Mutating a nanobody against a Scytonemataceae lipoprotein

The surface that this nanobody covers is made mostly of β-strands, with loops at its margins, and it mixes polar, charged and aliphatic side chains. It belongs to a lipoprotein from the Scytonemataceae, and the sequence used here may represent only one domain.

Target: MVSVKKSLCLNYAIALLYLLTSCSVPYQTVRIKDVRKLENINISKASSQGNIHSISIRGTGKLDGTANIGLIVDGKLYKSEKAHNSINFKWDNDWYSNTAVIRYSPIDVKSGELTIDYRFHN

Starting nanobody: QVQLQESGGGLVQPGGSLRLSCAASGSLSSIFEIGWYRQVPGKERELVATIAGDTDPYFADSARGRFTISRGNAKNTVYLQMNNLKPEDTAVYYCWSVGLSPSGRQTWGQGTQVTVSS

Predicted structure:
Amino acid sequence: MVSVKKSLCLNYAIALLYLLTSCSVPYQTVRIKDVRKLENINISKASSQGNIHSISIRGTGKLDGTANIGLIVDGKLYKSEKAHNSINFKWDNDWYSNTAVIRYSPIDVKSGELTIDYRFHN
Amino acid sequence: QVQLQESGGGLVQPGGSLRLSCAASGSLSSIFEIGWYRQVPGKERELVATIAGDTDPYFADSARGRFTISRGNAKNTVYLQMNNLKPEDTAVYYCWSVGLSPSGRQTWGQGTQVTVSS
């Protein structure tokens, strides 16, 4: 089932004015497969996007325990966050790469779930 | 490829102190997370303490308040200072790390024995 509301960047009257601009790419969602295991998540821009100038990353979830989450570019740690119990973190950063690696590293996690939402901005 | 070598284990009386060292063969800047686990025979390895990035150190409840963890950046070394040791702290202590390389592989040292007894 396809919803017109889900596909719209614009309403009908405004759509004609926005033919001269590109729609923003919506957030993409990745779930951590097993919160008790180390996981690397490779993310990339949409093929429709041009040069990237920033990235937005949102982490939401709940963990019984603590994990470290890192943002890695070109093999170097750019940013990190300690995730504990109720997770709600937001990263908004200048970013010039078409890709990023998110490293999930559980320390003492018994159970839970964690979702990463990301968006590259051109 | 990072290799880890522990040292500083030994026999100590209850209430005593020990300082464990973990020497890494590569630069600590290539490591995402480094820390210490311990294992009593017949049980699973359990976390003691870790450092990741520039976050505050994490300690297991059994270690919090008695142990500290620090980096010796000039020597590619991580230290575990253990104070007010108890017989329950008797175990083989392992240095452990996760690298920043694309593979993100875990690395374990060979372990150093800590024995706390009167």
């Amino acid at each position: 089932m396809v919803s017109v509301k889900k596909s719209l960047c614009l309403n009908y009257a405004i759509a004609l004015l926005y033919l001269l601009t590109s729609c923003s790419v919506p957030y993409q969602t990745v779930r951590i497969k097993d919160v008790r295991k180390l996981e690397n998540i490779n993310i990339s821009k949409a093929s429709s996007q041009g040069n990237i100038h920033s990235i937005s990353i949102r982490g939401t979830g709940k963990l019984d325990g603590t994990a470290n989450i890192g943002l890695i570019v070109d093999g170097k740690l750019y940013k990190s966050e300690k995730a504990h119990n109720s997770i709600n973190f937001k990263w908004d950063n200048d970013w010039y790469s078409n890709t990023a690696v998110i490293r999930y590293s559980p320390i003492d996690v018994k159970s839970g779930e964690l979702t990463i939402d990301y968006r590259f901005h051109n | 490829q990072v290799q880890l070598q522990e040292s500083g284990g030994g026999l100590v009386q209850p209430g005593g102190s020990l300082r464990l060292s973990c020497a890494a063969s590569g630069s600590l800047s290539s490591i995402f997370e480094i820390g210490w686990y311990r294992q009593v025979p017949g049980k699973e390895r359990e976390l003691v303490a870790t450092i990741a990035g520039d976050t505050d150190p994490y300690f297991a409840d059994s270690a919090r308040g008695r142990f500290t963890i620090s980096r010796g950046n000039a020597k590619n070394t991580v230290y575990l200072q253990m104070n007010n040791l108890k017989p329950e702290d008797t175990a083989v202590y392992y240095c452990w790390s996760v690298g920043l390389s694309p593979s993100g592989r875990q690395t374990w040292g060979q372990g150093t024995q800590v024995t706390v007894s009167s």

Residues are numbered sequentially along each chain, not by an antibody scheme. Every structure described here, and every gain, loss or tie in binding, is a computational estimate rather than a measurement. Each step mutates the best design so far, called the parent.

The first step changes phenylalanine 32 to isoleucine in the binder's CDR1, where the ring lies against the target's Asn68, Gly70, Leu77, Arg103 and Ser105. One would expect this variant to bind more weakly than the parent. It has no reliable modelled position on the target, so its contacts are unknown. Isoleucine branches close to the backbone and may fit poorly where a flat ring lay. The parent stays.

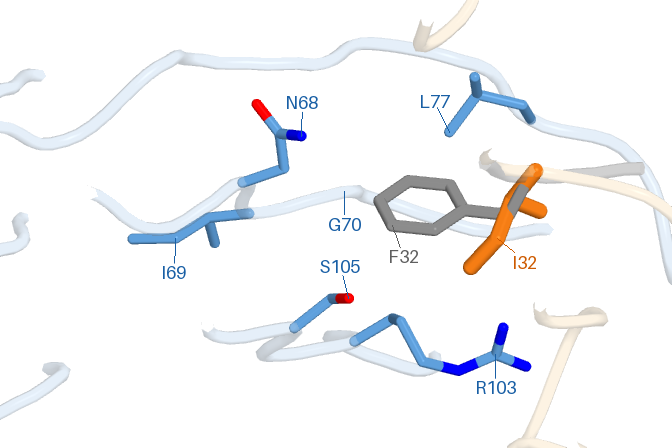
Phenylalanine 32 to isoleucine, overlaid on the parent's pose near the target's Asn68, Leu77 and Arg103, with the old side chain gray, the new one orange and target residues blue. Here and below, any dashes link polar atoms that lie close in one sampled model; the text counts only contacts that most of the models share.

Next door, the binder's Glu33 hydrogen-bonds to the target's Asn68 and Ser105, and the mutation is glutamate 33 to methionine. This variant is predicted to bind less strongly, and it is dropped. No dependable complex emerges. Methionine has a similar reach but lacks the carboxylate, so it likely leaves those polar partners unsatisfied.

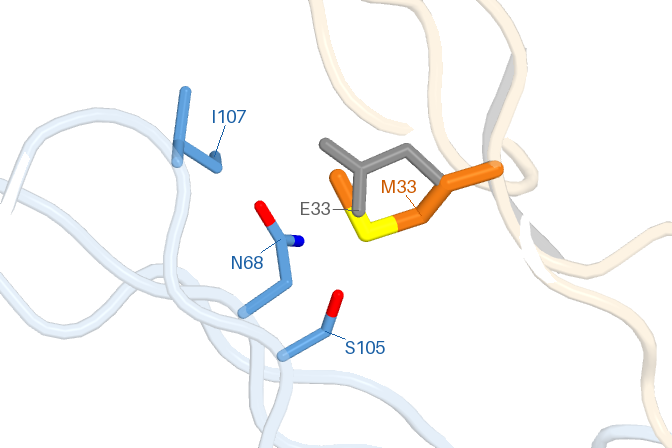
Glutamate 33 to methionine, with the target's Asn68, Ser105 and Ile107.

In CDR3, leucine 100 to glutamine alters a side chain that rests on the target's Ile72, Lys76 and Leu77. Predicted binding drops, and the parent keeps its leucine. The variant's placement is uncertain, but an amide is plausibly a poor partner for this largely aliphatic patch.

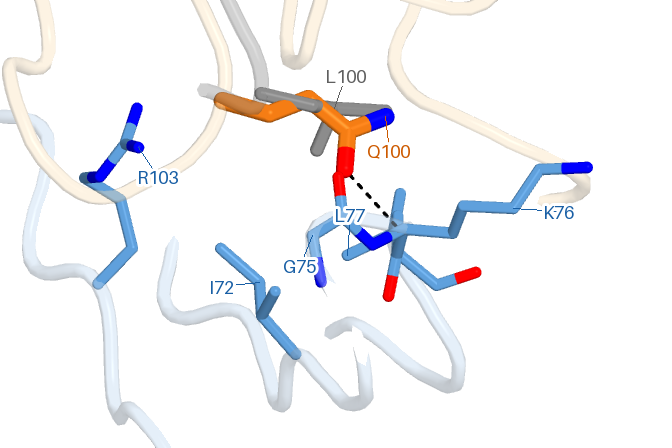
Leucine 100 to glutamine, with the target's Ile72, Lys76 and Leu77.

Leucine 100 to phenylalanine presents an aromatic ring to the same patch. With this swap the nanobody ends up a weaker binder in the prediction, and leucine again stays. Here too the complex is poorly defined. Taken with glutamine, the result suggests that the site needs a particular shape as well as hydrophobicity.

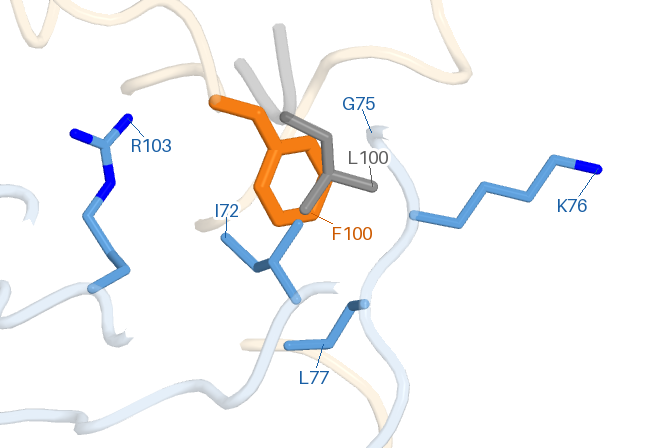
Leucine 100 to phenylalanine, with the target's Ile72, Lys76 and Leu77.

The next step pairs threonine 55 to phenylalanine with tyrosine 58 to phenylalanine, both in CDR2. The threonine only grazes the target's Asn68, Ser80 and Lys82, while the tyrosine lies on Thr66, Ile107 and Asp108. According to the prediction, the pair makes the binder worse at holding the target, and neither is kept. Without a trustworthy structure, the added bulk at 55 cannot be separated from the lost hydroxyl at 58.

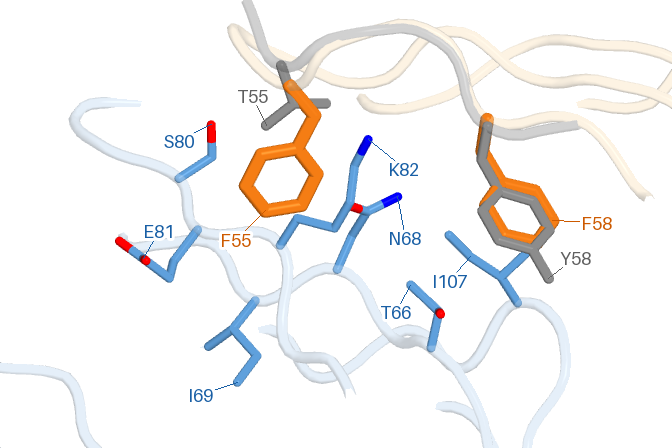
Threonine 55 to phenylalanine and tyrosine 58 to phenylalanine, overlaid on the parent's pose near the target's Thr66, Ser80, Lys82 and Ile107.

Back in CDR1, phenylalanine 32 to valine puts a small side chain where the ring spans the target's Asn68, Leu77 and Arg103. One would expect a looser hold than the parent's, so the ring stays. The variant finds no settled position. Valine branches as isoleucine does and is shorter still, so it may fall short of that surface.

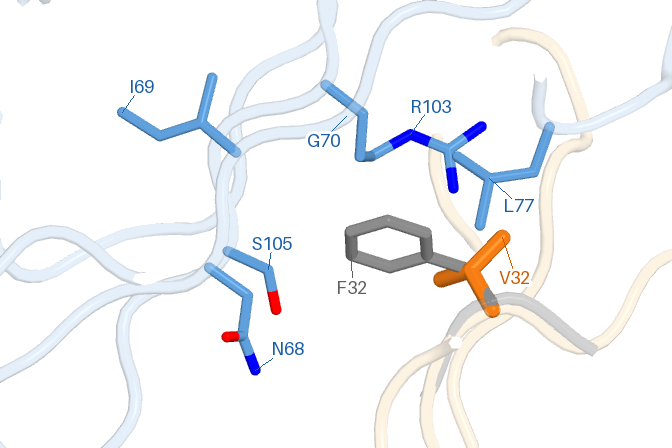
Phenylalanine 32 to valine, overlaid on the parent's pose near the target's Asn68, Leu77 and Arg103.

Aspartate 56 to leucine is then combined with proline 57 to arginine in CDR2. The aspartate shares a backbone hydrogen bond with the target's Lys82, which the proline just brushes. The double variant is expected to bind less strongly and is set aside. Its contacts cannot be assigned. Removing an acid and adding a base near a lysine could be unfavorable, as could losing proline's rigidity.

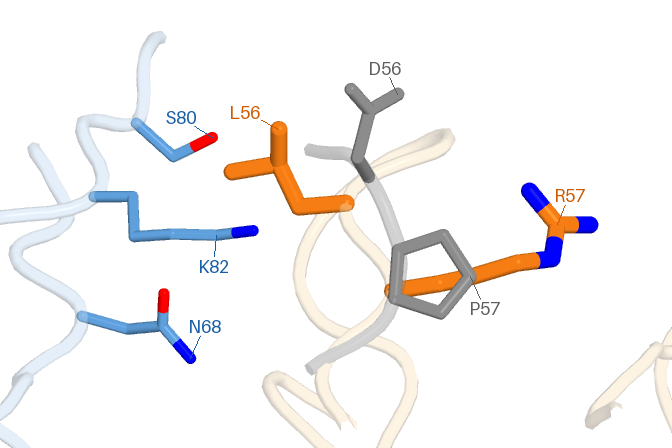
Aspartate 56 to leucine and proline 57 to arginine, overlaid on the parent's pose near the target's Asn68, Ser80 and Lys82.

Phenylalanine 32 to lysine brings a long, charged side chain to the ring's place beside the target's Leu77 and Arg103. Computed binding falls, and the parent is unchanged. No convincing arrangement is found, perhaps because a positive charge suits neither the leucine nor the arginine.

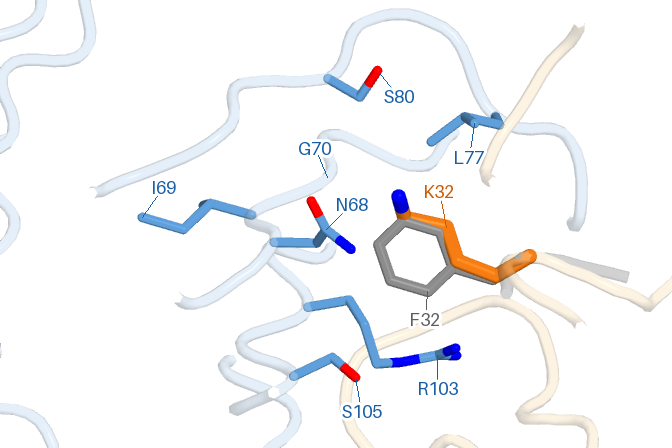
Phenylalanine 32 to lysine, overlaid on the parent's pose near the target's Asn68, Leu77 and Arg103.

Another CDR2 step joins aspartate 54 to glutamate with tyrosine 58 to glutamate. The aspartate hydrogen-bonds to the target's Ser80, and the tyrosine covers Thr66, Ile107 and Asp108. With both swaps, the nanobody is predicted to bind much like the parent, which is retained. The binder's Glu54 makes no lasting contact, while its Glu58 lies against the target's Ile107 and Lys82 and forms a salt bridge with the latter. Elsewhere, a backbone hydrogen bond to the target's Asn40 passes from the binder's Pro102 to its Ser103. The new ion pair may roughly offset what is lost.

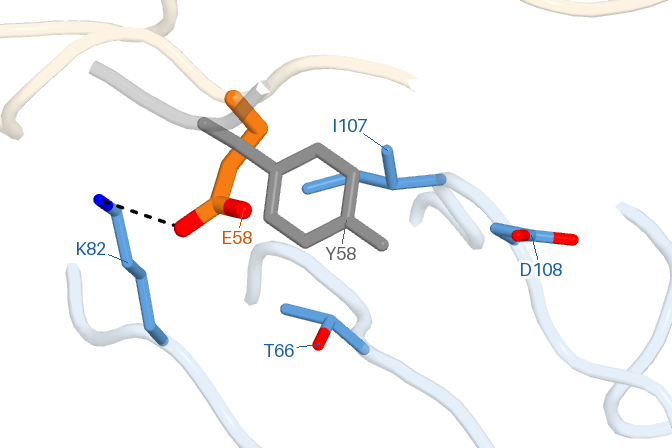
Tyrosine 58 to glutamate, with the target's Thr66, Lys82, Ile107 and Asp108.

Aspartate 56 to glutamate lengthens the binder residue that shares a backbone hydrogen bond with the target's Lys82. According to the prediction, the binder is about as good at holding the target as before, and aspartate stays. The bond persists and the charge is the same, which likely explains the tolerance.

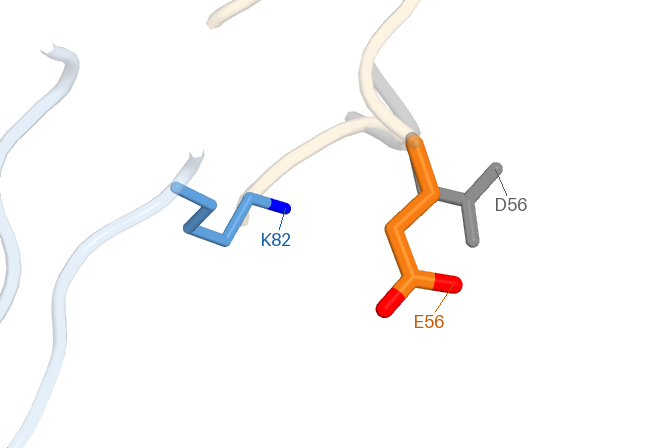
Aspartate 56 to glutamate, with the target's Lys82.

In CDR3, serine 101 to glutamate changes a residue joined to the target's Arg103 by a backbone hydrogen bond. One would expect this variant to bind more tightly, and it becomes the parent. The backbone bond remains, and the binder's Glu33 now nestles against the target's Asn68. The new side chain gains no contact of its own, so the contacts do not readily explain the result. A longer-range attraction to the target's basic residues is one possibility.

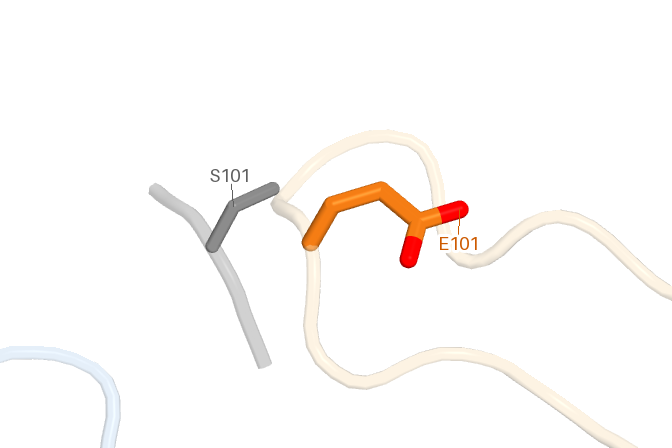
Serine 101 to glutamate, with no target residue near enough to be drawn.

Alanine 52 to leucine enlarges a CDR2 residue that, in this parent, only skims the target's Asn68, Leu77 and Ser80. The variant is predicted to bind more strongly, and it is carried forward. The leucine settles onto the target's Asn68 and Leu77, apparently filling space that a methyl group leaves open. The binder's Phe32 shifts from the target's Asn68 and Ser105 toward Ile72, and the binder's Gln106 reaches the target's Leu38.

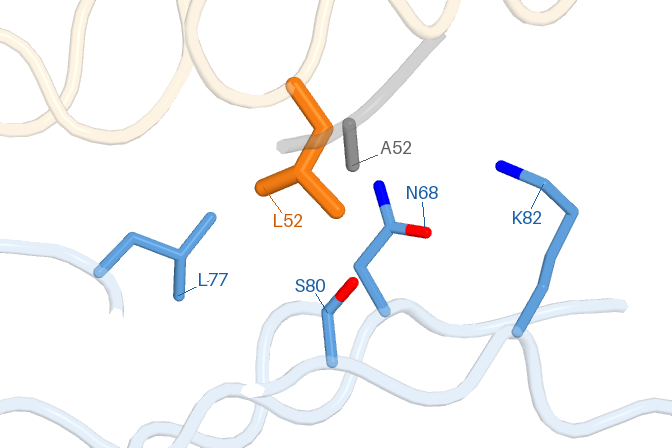
Alanine 52 to leucine, with the target's Asn68, Leu77, Ser80 and Lys82.

Phenylalanine 32 to leucine follows, with the ring now lying on the target's Gly70, Ile72, Leu77 and Arg103. Predicted binding drops sharply, and the mutation is rejected. The variant cannot be placed with any certainty. In this parent, the interface seems to depend on the broad surface of the ring.

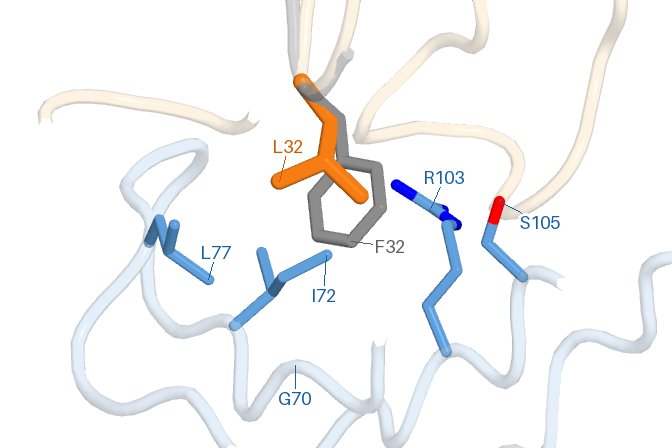
Phenylalanine 32 to leucine, overlaid on the parent's pose near the target's Gly70, Ile72, Leu77 and Arg103.

The next step combines isoleucine 31 to threonine, in CDR1, with tryptophan 96 to tyrosine, in CDR3. The isoleucine has no persistent contact with the target, and the tryptophan only grazes its Ser105. With these swaps the nanobody ends up a stronger binder in the prediction, and both pass to the new parent. Neither new residue touches the target steadily. However, the binder's Tyr37 now hydrogen-bonds to the backbone of the target's Ile107, its Thr50 rests on that isoleucine, and its Phe32 regains the target's Asn68. The benefit is probably indirect, through a reseating of the binder, and cannot be assigned to either mutation alone.

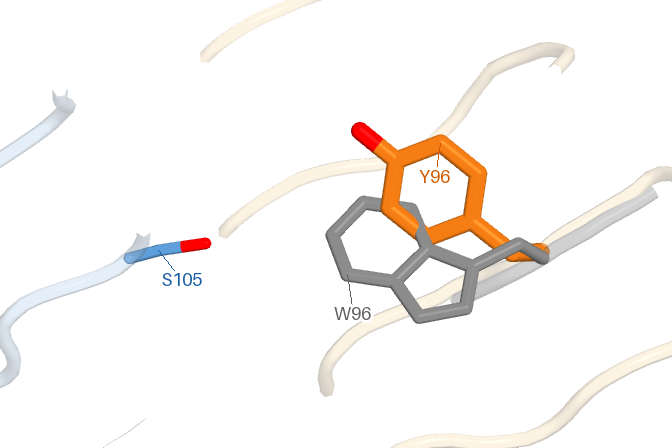
Tryptophan 96 to tyrosine, with the target's Ser105.

Glutamate 33 to asparagine shortens and neutralizes the CDR1 side chain that hydrogen-bonds to the target's Asn68 and Ser105. According to the prediction, the binder becomes worse at holding the target, so glutamate stays. Asparagine keeps those bonds, and the binder's Leu52 gains the target's Lys82 and Ile107. But the binder's Phe32 leaves the target's Ile72, and a salt bridge that the parent makes from its Asp56 to the target's Lys82 disappears. Together with methionine, this suggests that glutamate's charge, or its combination of reach and polarity, matters.

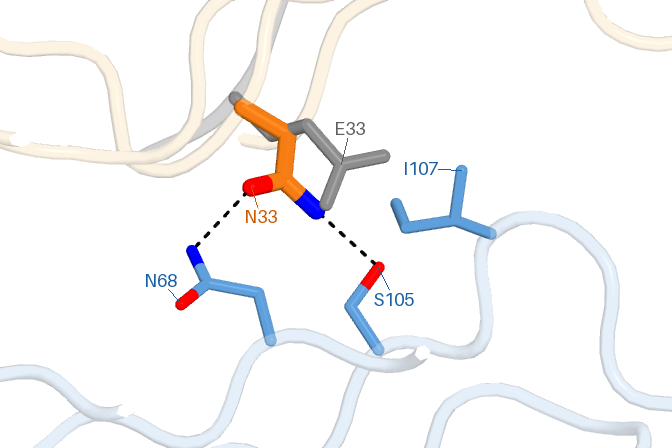
Glutamate 33 to asparagine, with the target's Asn68, Ser105 and Ile107.

Phenylalanine 32 to leucine is now made in the parent carrying Thr31 and Tyr96, where the ring touches the target's Asn68, Ile69, Gly70, Ile72, Leu77, Arg103 and Ser105. One would expect this variant to bind more tightly, and it is kept. Leucine lies against the target's Asn68, Leu77 and Arg103 and adds a backbone hydrogen bond with Asn68. The binder's Leu52 extends to the target's Lys82 and Ile107, and its Val98 to Arg103, although its Ser103 loses a backbone bond with Asn40. The same mutation was predicted to be very damaging before positions 31 and 96 changed, so one or both of those changes presumably let a smaller side chain sit closely here.

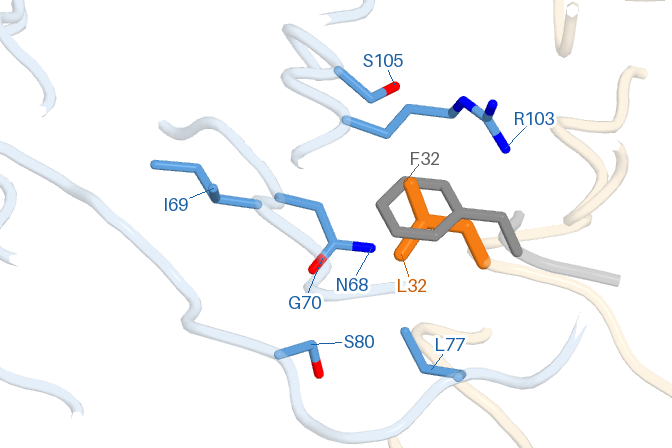
Phenylalanine 32 to leucine, with the target's Asn68, Leu77 and Arg103 among the surrounding residues.

This variant is the best design overall. It carries Thr31, Leu32, Leu52, Tyr96 and Glu101, has a well-defined modelled interface, and is predicted to bind far better than the starting nanobody.

Final nanobody: QVQLQESGGGLVQPGGSLRLSCAASGSLSSTLEIGWYRQVPGKERELVATILGDTDPYFADSARGRFTISRGNAKNTVYLQMNNLKPEDTAVYYCYSVGLEPSGRQTWGQGTQVTVSS

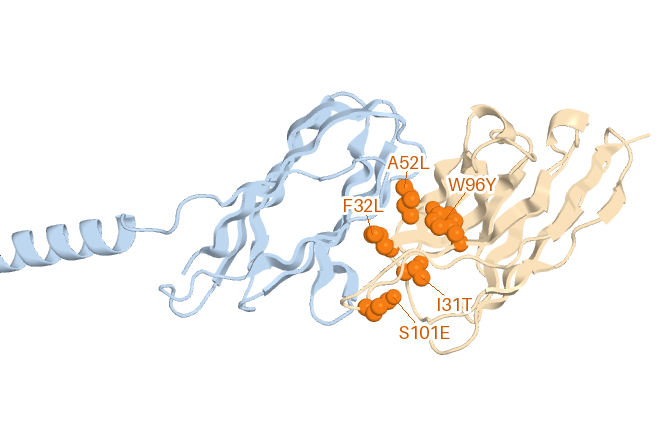
The whole final complex, with the target pale blue, the binder pale orange and the side chains that differ from the start as orange spheres.

The predictions favor a binder that covers the target's Asn68 and Leu77 with well-fitted hydrophobic side chains. Leucine suits binder position 52, and position 32 prefers leucine with Thr31 and Tyr96 present but phenylalanine without them. Position 100 wants leucine against the target's Ile72 and Leu77, and position 33 wants glutamate for the target's Asn68 and Ser105. An acid at 56 complements the target's Lys82, and glutamate is preferred to serine at 101.

The modelled interface also rests on backbone hydrogen bonds from CDR3 to the target's Arg103 and Asn40, on the binder's Tyr37, Leu47 and Tyr58 around the target's Ile107, and on a salt bridge from the binder's Glu44 to the target's Arg36. In the parents tested, the predictions argue against isoleucine, valine or lysine at 32, methionine or asparagine at 33, and glutamine or phenylalanine at 100. They also disfavor phenylalanines at 55 and 58 together, and leucine at 56 paired with arginine at 57.